Designing a nanobody against a bacterial DUF3303 protein

The target is a bacterial DUF3303 domain-containing protein, or possibly one domain of it: MLFLAIFSYSPEDRDDVIQRGMGTGTKHQGVEVKGEWFDISGHRVFRLFEADDEVHLAASVYAWTDLGIAEIIPVMETEKALKFLKRVGTK

The starting nanobody is: QVQLQESGGGLVQAGGSLRLSCAASGRTISELNMGWFRQAPGKEREFVAAIIASAGMTNYADSVKGRFTISRDNAKNTVYLQMNSLKPEDTAVYYCAAGSSGIIGGGYEYWGQGTQVTVSS

Modelled complex:
């Protein structure tokens, strides 16, 4: 399942967020990151990723909950959403 | 797929210097976050140093700050770890690592086989 994470942190924590990221060892199992973007204002990180289940999702996010707030939004590609909407609309 | 090969390990006296190399293939290192980790016998693998992709920002473990320097040569697709003022406690297998998934929560997905560094007193 595809998710968008929005990770927000206080200005004084920015360097700690970056430093912890650079020192993270082995990639989390059951999670595949598709992209990561810094907010131009510098206080948020956007991450698009797939997770195999809720446990792998939680494990990948929990390590960061002491430095900021993560919003996790389930998303789908627009083409998939339109195909779903077309199917339910043809009843 | 990224492959990493470390070299330059060996035996060195305390106070000496050594330079490790990590040759990468499969992708250009300017697109990758590159790191060095080490593992002493009976201990967990620990972070040593990292350099972010094209940005070139570096970070070091407190235990090696001022003594170790991470660098890269994009033309040779190689990352280096210059280790100066070596101490017996630096004795470990040193691993090169590469990550492509970003800084936050991405981690390192590619690892070399390691090179032994032994610092004698």
């Amino acid at each position: 399942m595809l998710f968008l994470a929005i990770f927000s942190y206080s200005p004084e924590d920015r360097d700690d967020v970056i430093q912890r990221g650079m020192g993270t060892g082995t990639k989390h199992q059951g999670v595949e990151v598709k992209g990561e973007w810094f907010d131009i204002s510098g206080h948020r990180v956007f991450r698009l990723f797939e997770a195999d289940d809720e446990v792998h999702l939680a494990a990948s996010v929990y390590a960061w909950t002491d430095l900021g707030i993560a919003e996790i939004i389930p998303v789908m590609e627009t083409e998939k959403a339109l195909k779903f909407l077309k199917r339910v609309g043809t009843k | 797929q990224v492959q990493l090969q470390e070299s330059g390990g060996g035996l060195v006296q305390a106070g000496g210097s050594l330079r490790l190399s990590c040759a990468a293939s499969g992708r250009t290192i300017s697109e990758l976050n590159m790191g060095w980790f080490r593992q002493a016998p009976g201990k967990e693998r620990e972070f040593v140093a990292a350099i972010i992709a094209s940005a070139g920002m570096t970070n070091y473990a407190d235990s090696v700050k001022g003594r170790f320097t991470i660098s890269r040569d994009n033309a040779k697709n190689t990352v280096y770890l210059q280790m100066n003022s070596l101490k017996p406690e630096d004795t470990a297998v040193y691993y090169c690592a590469a990550g492509s998934s970003g800084i936050i929560g991405g981690g390192y997905e590619y690892w070399g086989q390691g090179t032994q560094v032994t610092v004698s007193s």

Residues are numbered sequentially along each chain, not by an antibody scheme. All structures and binding effects here are model predictions, and experiments might show otherwise.

The target site includes a helix bearing Ile18, Gln19 and Met22, a loop from Thr24 to Lys27, and strands bearing Val33, Glu36 and Arg47. The nanobody's second binding loop, CDR2, starts out against the helix, while its framework meets target Gly23 and Gly25, and CDR3 reaches the loop and strands. Every change is in the binder, and each variant is made from and compared with the reference, the best design so far.

Q: Would the variant with leucine in place of Asn33, phenylalanine in place of Gly105 and aspartate in place of Glu109 bind less well than the starting design?

A: No, it is predicted to bind better, and becomes the reference. In CDR1, Leu33 gains contact with target Met22. In CDR3, Phe105 lies against target Phe7, Val45, Arg47 and Trp64 and forms a backbone hydrogen bond to Glu36, while Asp109 only grazes target Lys27. Added nonpolar burial probably helps, though no single change can be credited.

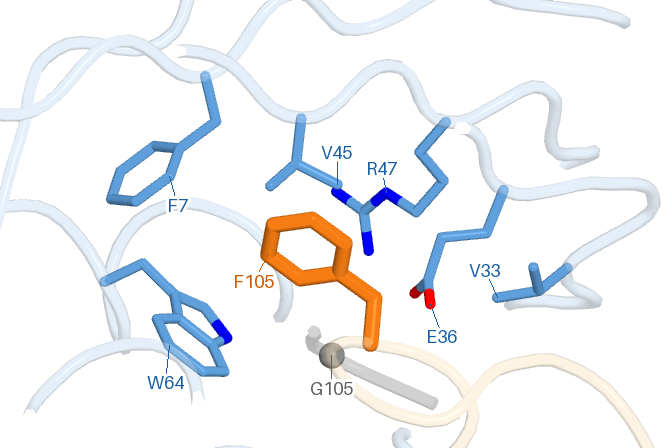
Phenylalanine (orange) in place of Gly105 (gray), with target residues including Phe7, Val45, Arg47 and Trp64 in blue. The close-ups each come from a single predicted structure, whose polar contacts are dashed; the text follows the consensus of the predictions, so the two can differ.

Q: With asparagine in place of Ile52 and isoleucine in place of Tyr108, does the nanobody still hold on as well?

A: No, its predicted hold is far weaker. In the reference, both residues touch target Met22, and Tyr108 in CDR3 also hydrogen-bonds to the target backbone at Met22 and Gly25. The variant cannot be placed reliably, so its contacts are unknown.

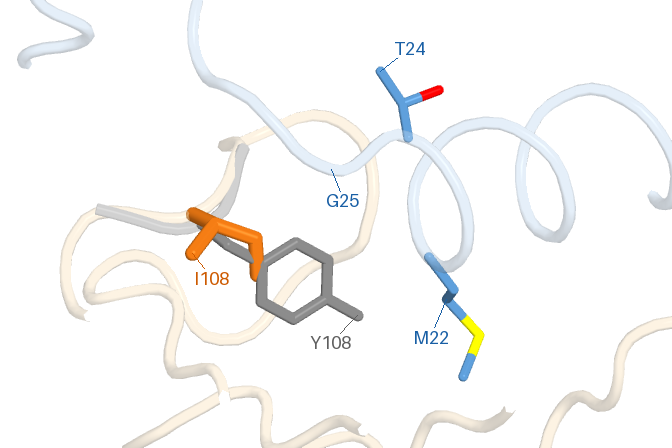
Isoleucine in place of Tyr108, overlaid on the reference pose beside target Met22, Thr24 and Gly25.

Q: How does the variant with proline in place of Asn59 and threonine in place of Ile104 fare against the reference?

A: It is predicted to fare far worse, with no dependable pose. Proline removes the CDR2 amide that bonds to the backbone of target Gln19, and threonine offers less nonpolar surface to target Ile18 and Trp64. Either could be costly.

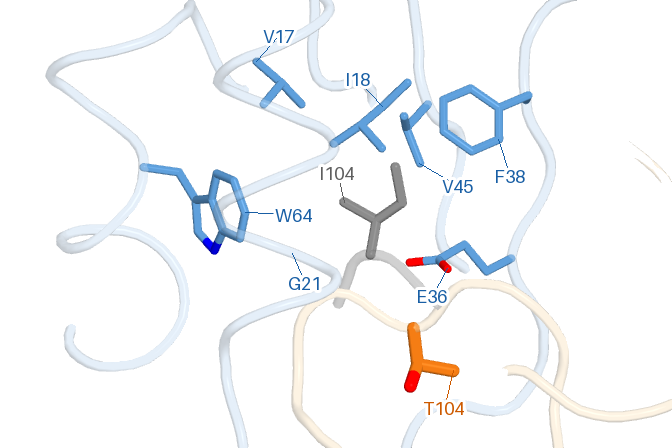
Threonine in place of Ile104, near target Ile18, Glu36 and Trp64.

Q: Would histidine in place of Asn59 and lysine in place of Gly102 make the nanobody bind less well?

A: Yes, it is expected to bind less well. Asn59 fits against target Gln19 and Met22, while Gly102 in CDR3 only brushes target Glu36. Both replacements add bulk, but the pose is too uncertain to reveal a cause.

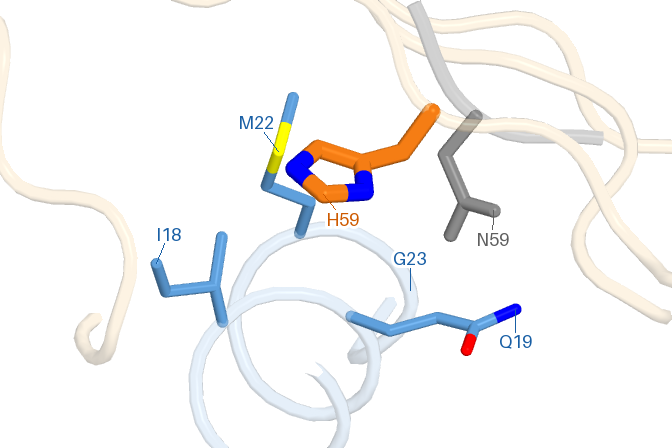
Histidine in place of Asn59, near target Ile18, Gln19 and Met22.

Q: Does the variant with tyrosine in place of Met57 and serine in place of Gly106 hold on as well as before?

A: Yes, and even better in the model, so both changes are kept. In CDR2, Tyr57 rests on target Ile18 and Met22, which methionine hardly reaches; a broad ring plausibly suits this nonpolar patch. Ser106 in CDR3 makes only light contacts, and the hydrogen bond to target Gln19 now comes from the backbone of binder Tyr60 instead of Asn59.

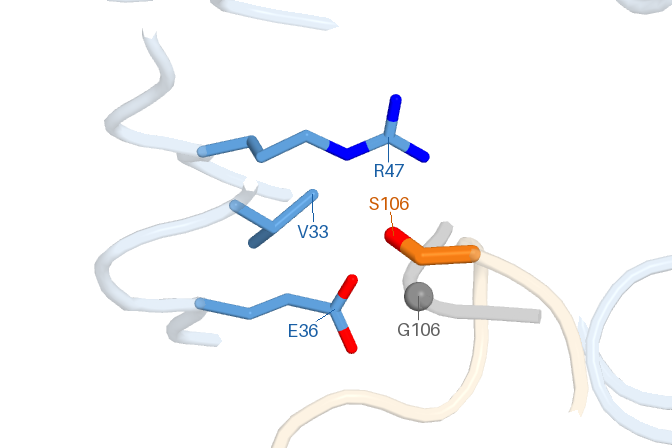
Serine in place of Gly106, near target Val33, Glu36 and Arg47.

Q: How does the nanobody fare with histidine in place of Tyr57, proline in place of Ile104 and alanine in place of Ser106?

A: Far worse, by prediction, and its placement is unclear. The backbone of Ile104 bonds to target Glu36, and proline, rigid and lacking an amide hydrogen, may disrupt that arrangement. Histidine may also cover the target helix less well.

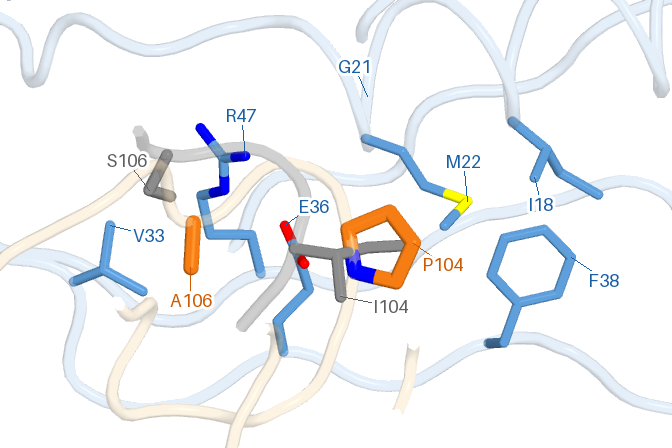
Proline in place of Ile104 and alanine in place of Ser106, near target Glu36, Phe38 and Arg47.

Q: Would tyrosine in place of Ala50, phenylalanine in place of Ile51 and lysine in place of Tyr108 weaken binding?

A: Yes, predicted binding is far weaker, and no trustworthy pose emerges. Ala50 in CDR2 sits against target Met22 and Ile51 skims it, so larger residues might crowd the area. Lysine also puts a flexible, charged chain where a ring covers the target loop.

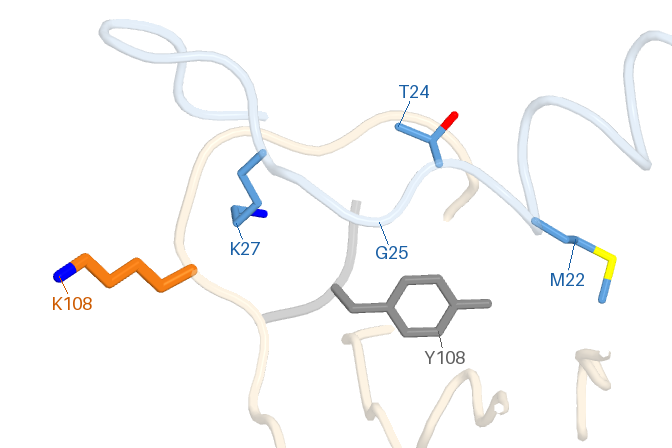
Lysine in place of Tyr108, overlaid on the reference pose beside target Met22, Gly25 and Lys27.

Q: With methionine in place of both Ala50 and Tyr57, and asparagine in place of Ile104, does the nanobody hold on as well?

A: No, it is computed to hold far less well. The changes alter two contacts with target Met22 and make position 104, beside target Glu36, polar. Without a reliable pose, the cause stays open.

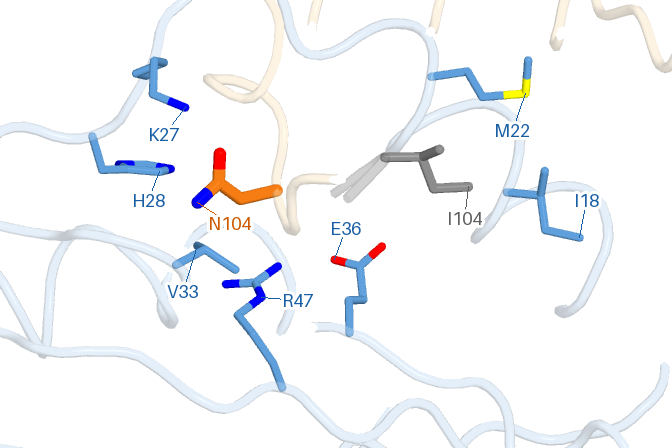
Asparagine in place of Ile104, overlaid on the reference pose near target Ile18, Glu36 and Arg47.

Q: How does the variant with lysine in place of Ile52 and phenylalanine in place of Tyr108 compare with the reference?

A: It fares far worse in the prediction, with its position unresolved. Phenylalanine lacks the hydroxyl that bonds to the backbone of target Met22, but the new lysine charge near that same residue could also be responsible.

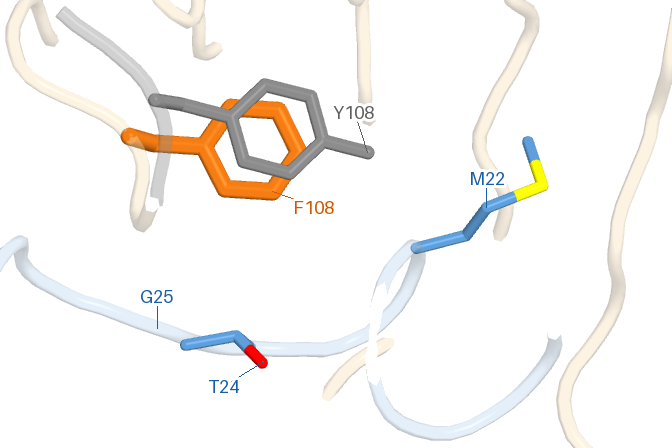
Phenylalanine in place of Tyr108, near target Met22, Thr24 and Gly25.

Q: Would the variant with glutamine in place of Gly102 and serine in place of Tyr108 bind less well?

A: Yes, far less well as modelled, again without a settled pose. Gly102 has little contact to lose. Serine retains a hydroxyl but is probably too short to span target Met22, Thr24 and Gly25 as tyrosine does.

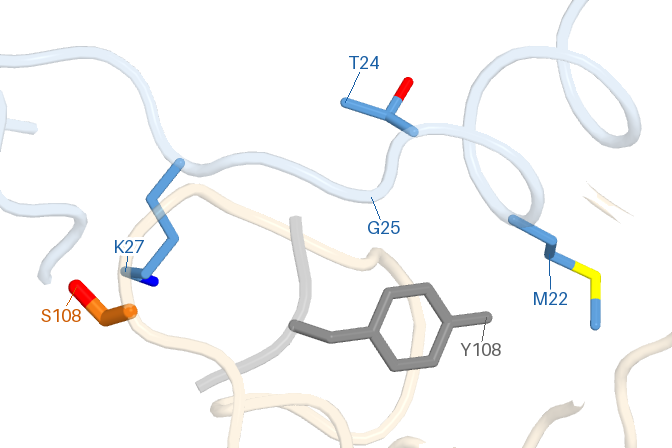
Serine in place of Tyr108, overlaid on the reference pose beside target Met22, Thr24 and Gly25.

Q: Does the nanobody hold on as well with asparagine in place of Leu33, methionine in place of Tyr57 and glycine in place of Ser106?

A: No, its expected hold is far weaker. With these starting residues restored, position 33 loses its light touch on target Met22, and position 57 only skims target Ile18 and Met22. Binder Ala50 loses its contact there too, suggesting that covering the helix matters.

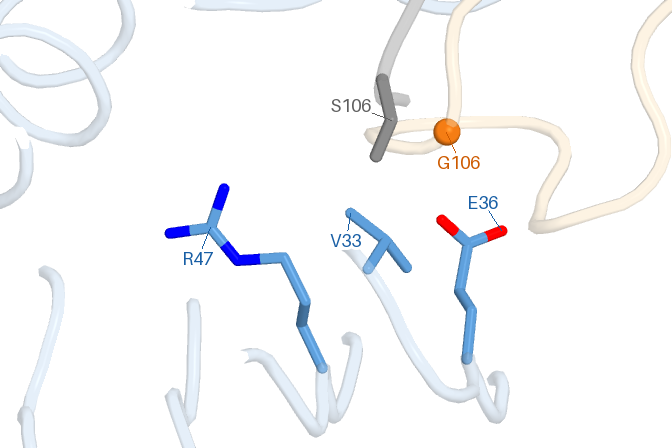
Glycine in place of Ser106, near target Val33, Glu36 and Arg47.

Q: How does the variant with arginine in place of Gly102 and phenylalanine in place of Ile103 fare?

A: It is predicted to fare better, and becomes the reference. Ile103 meets target Val33 and Glu36, whereas Phe103 also covers Lys34 and Gly35 between them. A flat ring may suit the strand surface that glycine leaves open. Arg102 finds no lasting partner, although an indirect contribution is possible.

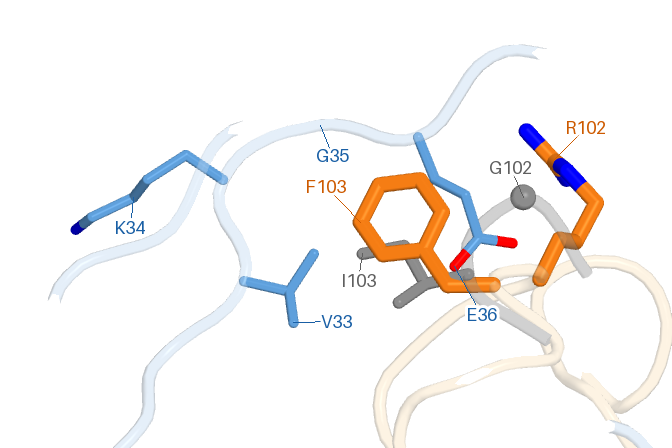
Phenylalanine in place of Ile103 and arginine in place of Gly102, with target Val33 through Glu36.

Q: Would isoleucine in place of Leu33, asparagine in place of Phe103 and tyrosine in place of Gly107 weaken binding?

A: Yes, the predicted loss is large. Ile33 keeps contact with target Met22 and Tyr107 gains target Lys27, but Asn103 scarcely reaches the strand. Losing the ring's broad contact is a likely explanation.

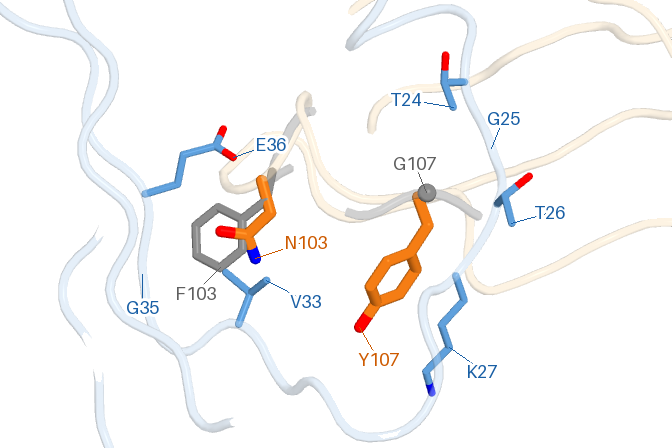
Asparagine in place of Phe103 and tyrosine in place of Gly107, near target Lys27, Val33 and Glu36.

Q: With valine in place of Ile52 and aspartate in place of Ser100, does the nanobody hold on as well?

A: Yes, and better by prediction, so both changes carry forward. Val52 only grazes target Met22, as isoleucine does, and neither residue at CDR3 position 100 has a steady contact. The contacts do not explain this gain.

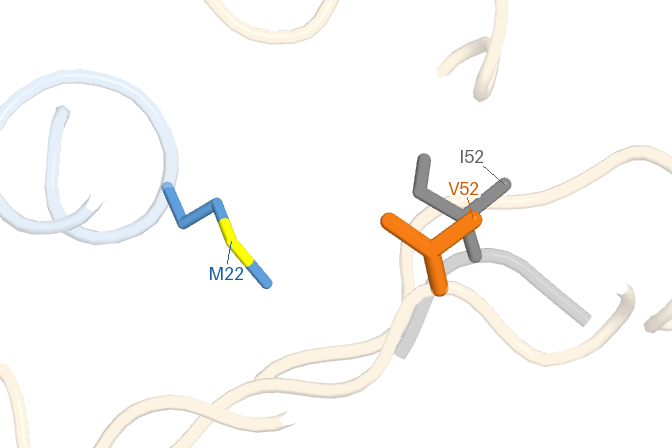
Valine in place of Ile52, beside target Met22.

Q: How does the nanobody fare with leucine in place of Phe105 and aspartate in place of Gly107?

A: It is computed to fare far worse. Leu105 keeps much of the ring's pocket but loses target Gly21 and Arg47. Asp107 bonds to the target backbone at Lys27 and His28, while hydrogen bonds from binder Arg45 to target Thr26 and binder Tyr108 to target Gly25 disappear. The new bonds apparently fail to offset these losses.

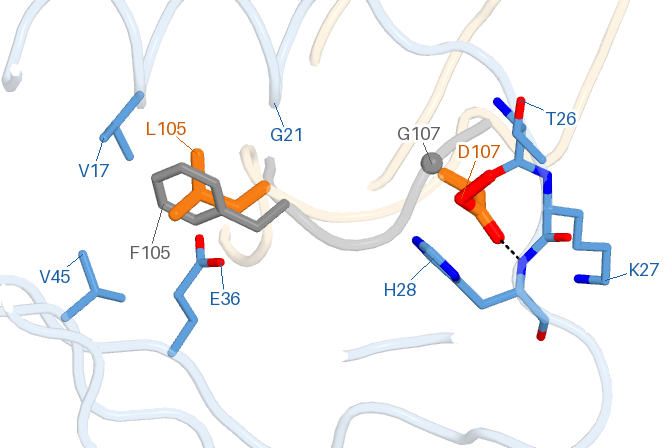
Leucine in place of Phe105 and aspartate in place of Gly107, near target Val17, Lys27, His28 and Val45.

Q: Would the variant with phenylalanine in place of Asn59 and lysine in place of Ser106 bind less well?

A: Yes, far less well in the model. Phe59 keeps contact with target Gln19 and Met22. In the reference, Ser106 hydrogen-bonds to target Arg47; lysine instead leans on target Val33, and its positive charge may be unwelcome near the arginine.

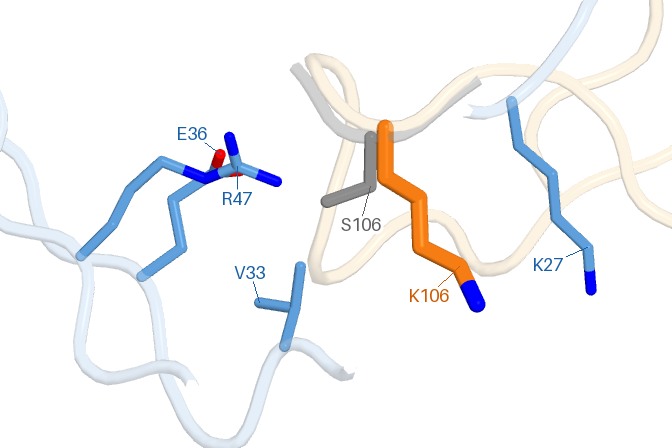
Lysine in place of Ser106, near target Lys27, Val33 and Arg47.

Q: Does the variant with lysine in place of Ser106 and phenylalanine in place of Gly107 hold on as well as the reference?

A: No, its predicted hold is far weaker. Phe107 reaches target Thr26 and Lys27, but binder Arg45 loses its bond to Thr26. Both Lys106 variants give up the serine's bond and Phe105's contact with target Arg47, which casts suspicion on lysine without isolating it.

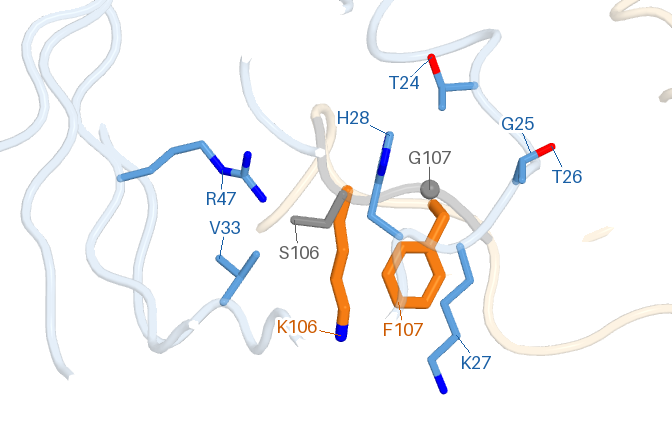
Lysine in place of Ser106 and phenylalanine in place of Gly107, near target Thr26, Lys27, Val33 and Arg47.

Q: How does the variant with valine in place of Ile29 and tyrosine in place of Phe103 fare?

A: It is predicted to fare about equally, and the reference stays. Position 29 in CDR1 has no steady contact either way. Tyr103 covers the same strand and adds a hydrogen bond to the backbone of target Lys34, perhaps merely replacing one with water.

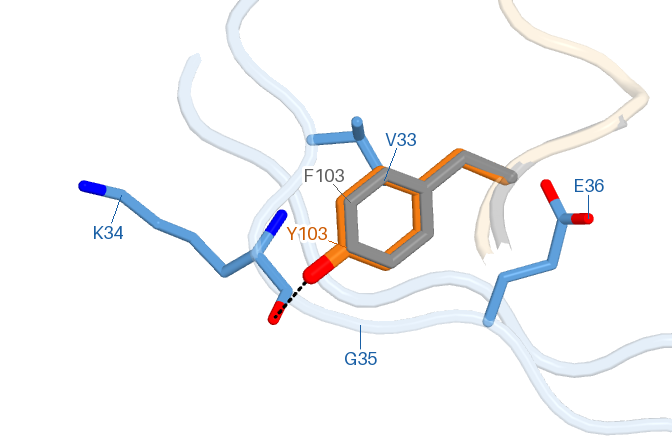
Tyrosine in place of Phe103, with target Val33 through Glu36.

Q: Would aspartate in place of Tyr57 and glutamine in place of Asn59 make the nanobody bind less well?

A: Yes, it is expected to bind far less well. Asp57 loses target Ile18 and hardly meets Met22, although Gln59 extends to Ile18. A short, charged side chain seems a poor substitute for a ring on this nonpolar patch.

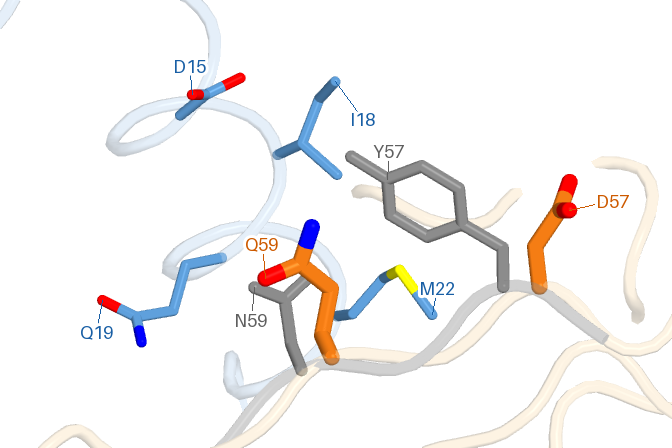
Aspartate in place of Tyr57 and glutamine in place of Asn59, near target Asp15, Ile18, Gln19 and Met22.

The best design overall carries Leu33, Val52, Tyr57, Asp100, Arg102, Phe103, Phe105, Ser106 and Asp109. It is predicted to bind far better than the start, with moderate confidence in its modelled interface.

Its sequence is: QVQLQESGGGLVQAGGSLRLSCAASGRTISELLMGWFRQAPGKEREFVAAIVASAGYTNYADSVKGRFTISRDNAKNTVYLQMNSLKPEDTAVYYCAAGDSRFIFSGYDYWGQGTQVTVSS

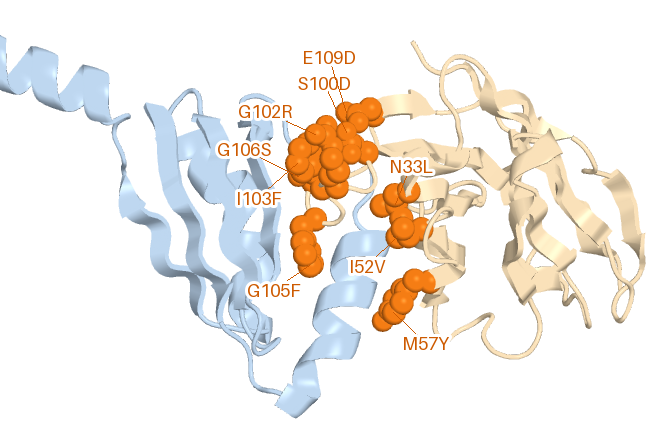
The final complex, with the target pale blue, the binder pale orange and side chains that differ from the start as orange spheres.

The predictions favor a binder that surrounds target Met22 with uncharged side chains: leucine at 33, a small alanine at 50, asparagine at 59, and a tyrosine at 57 that also covers target Ile18. Binder Tyr108 links this helix to the target loop through its ring, hydroxyl and backbone. Framework Phe37, Arg45, Phe47 and Trp111 support the same region, and Asp109 forms a salt bridge with target Lys27.

Against the strands, they favor phenylalanine or tyrosine at 103, isoleucine at 104 and phenylalanine at 105, with the backbone of the latter pair bonded to target Glu36. A small, polar serine at 106 suits target Arg47, followed by glycine at 107.

They disfavor replacing Tyr108 or Ile104, trading the rings at 57, 103 or 105 for nonaromatic side chains, putting lysine at 106, and enlarging 50 or 107. Because these changes all come with others, each warning is an inference, but together they suggest keeping the broad aromatic contacts and existing backbone bonds ahead of adding new contacts at the edge.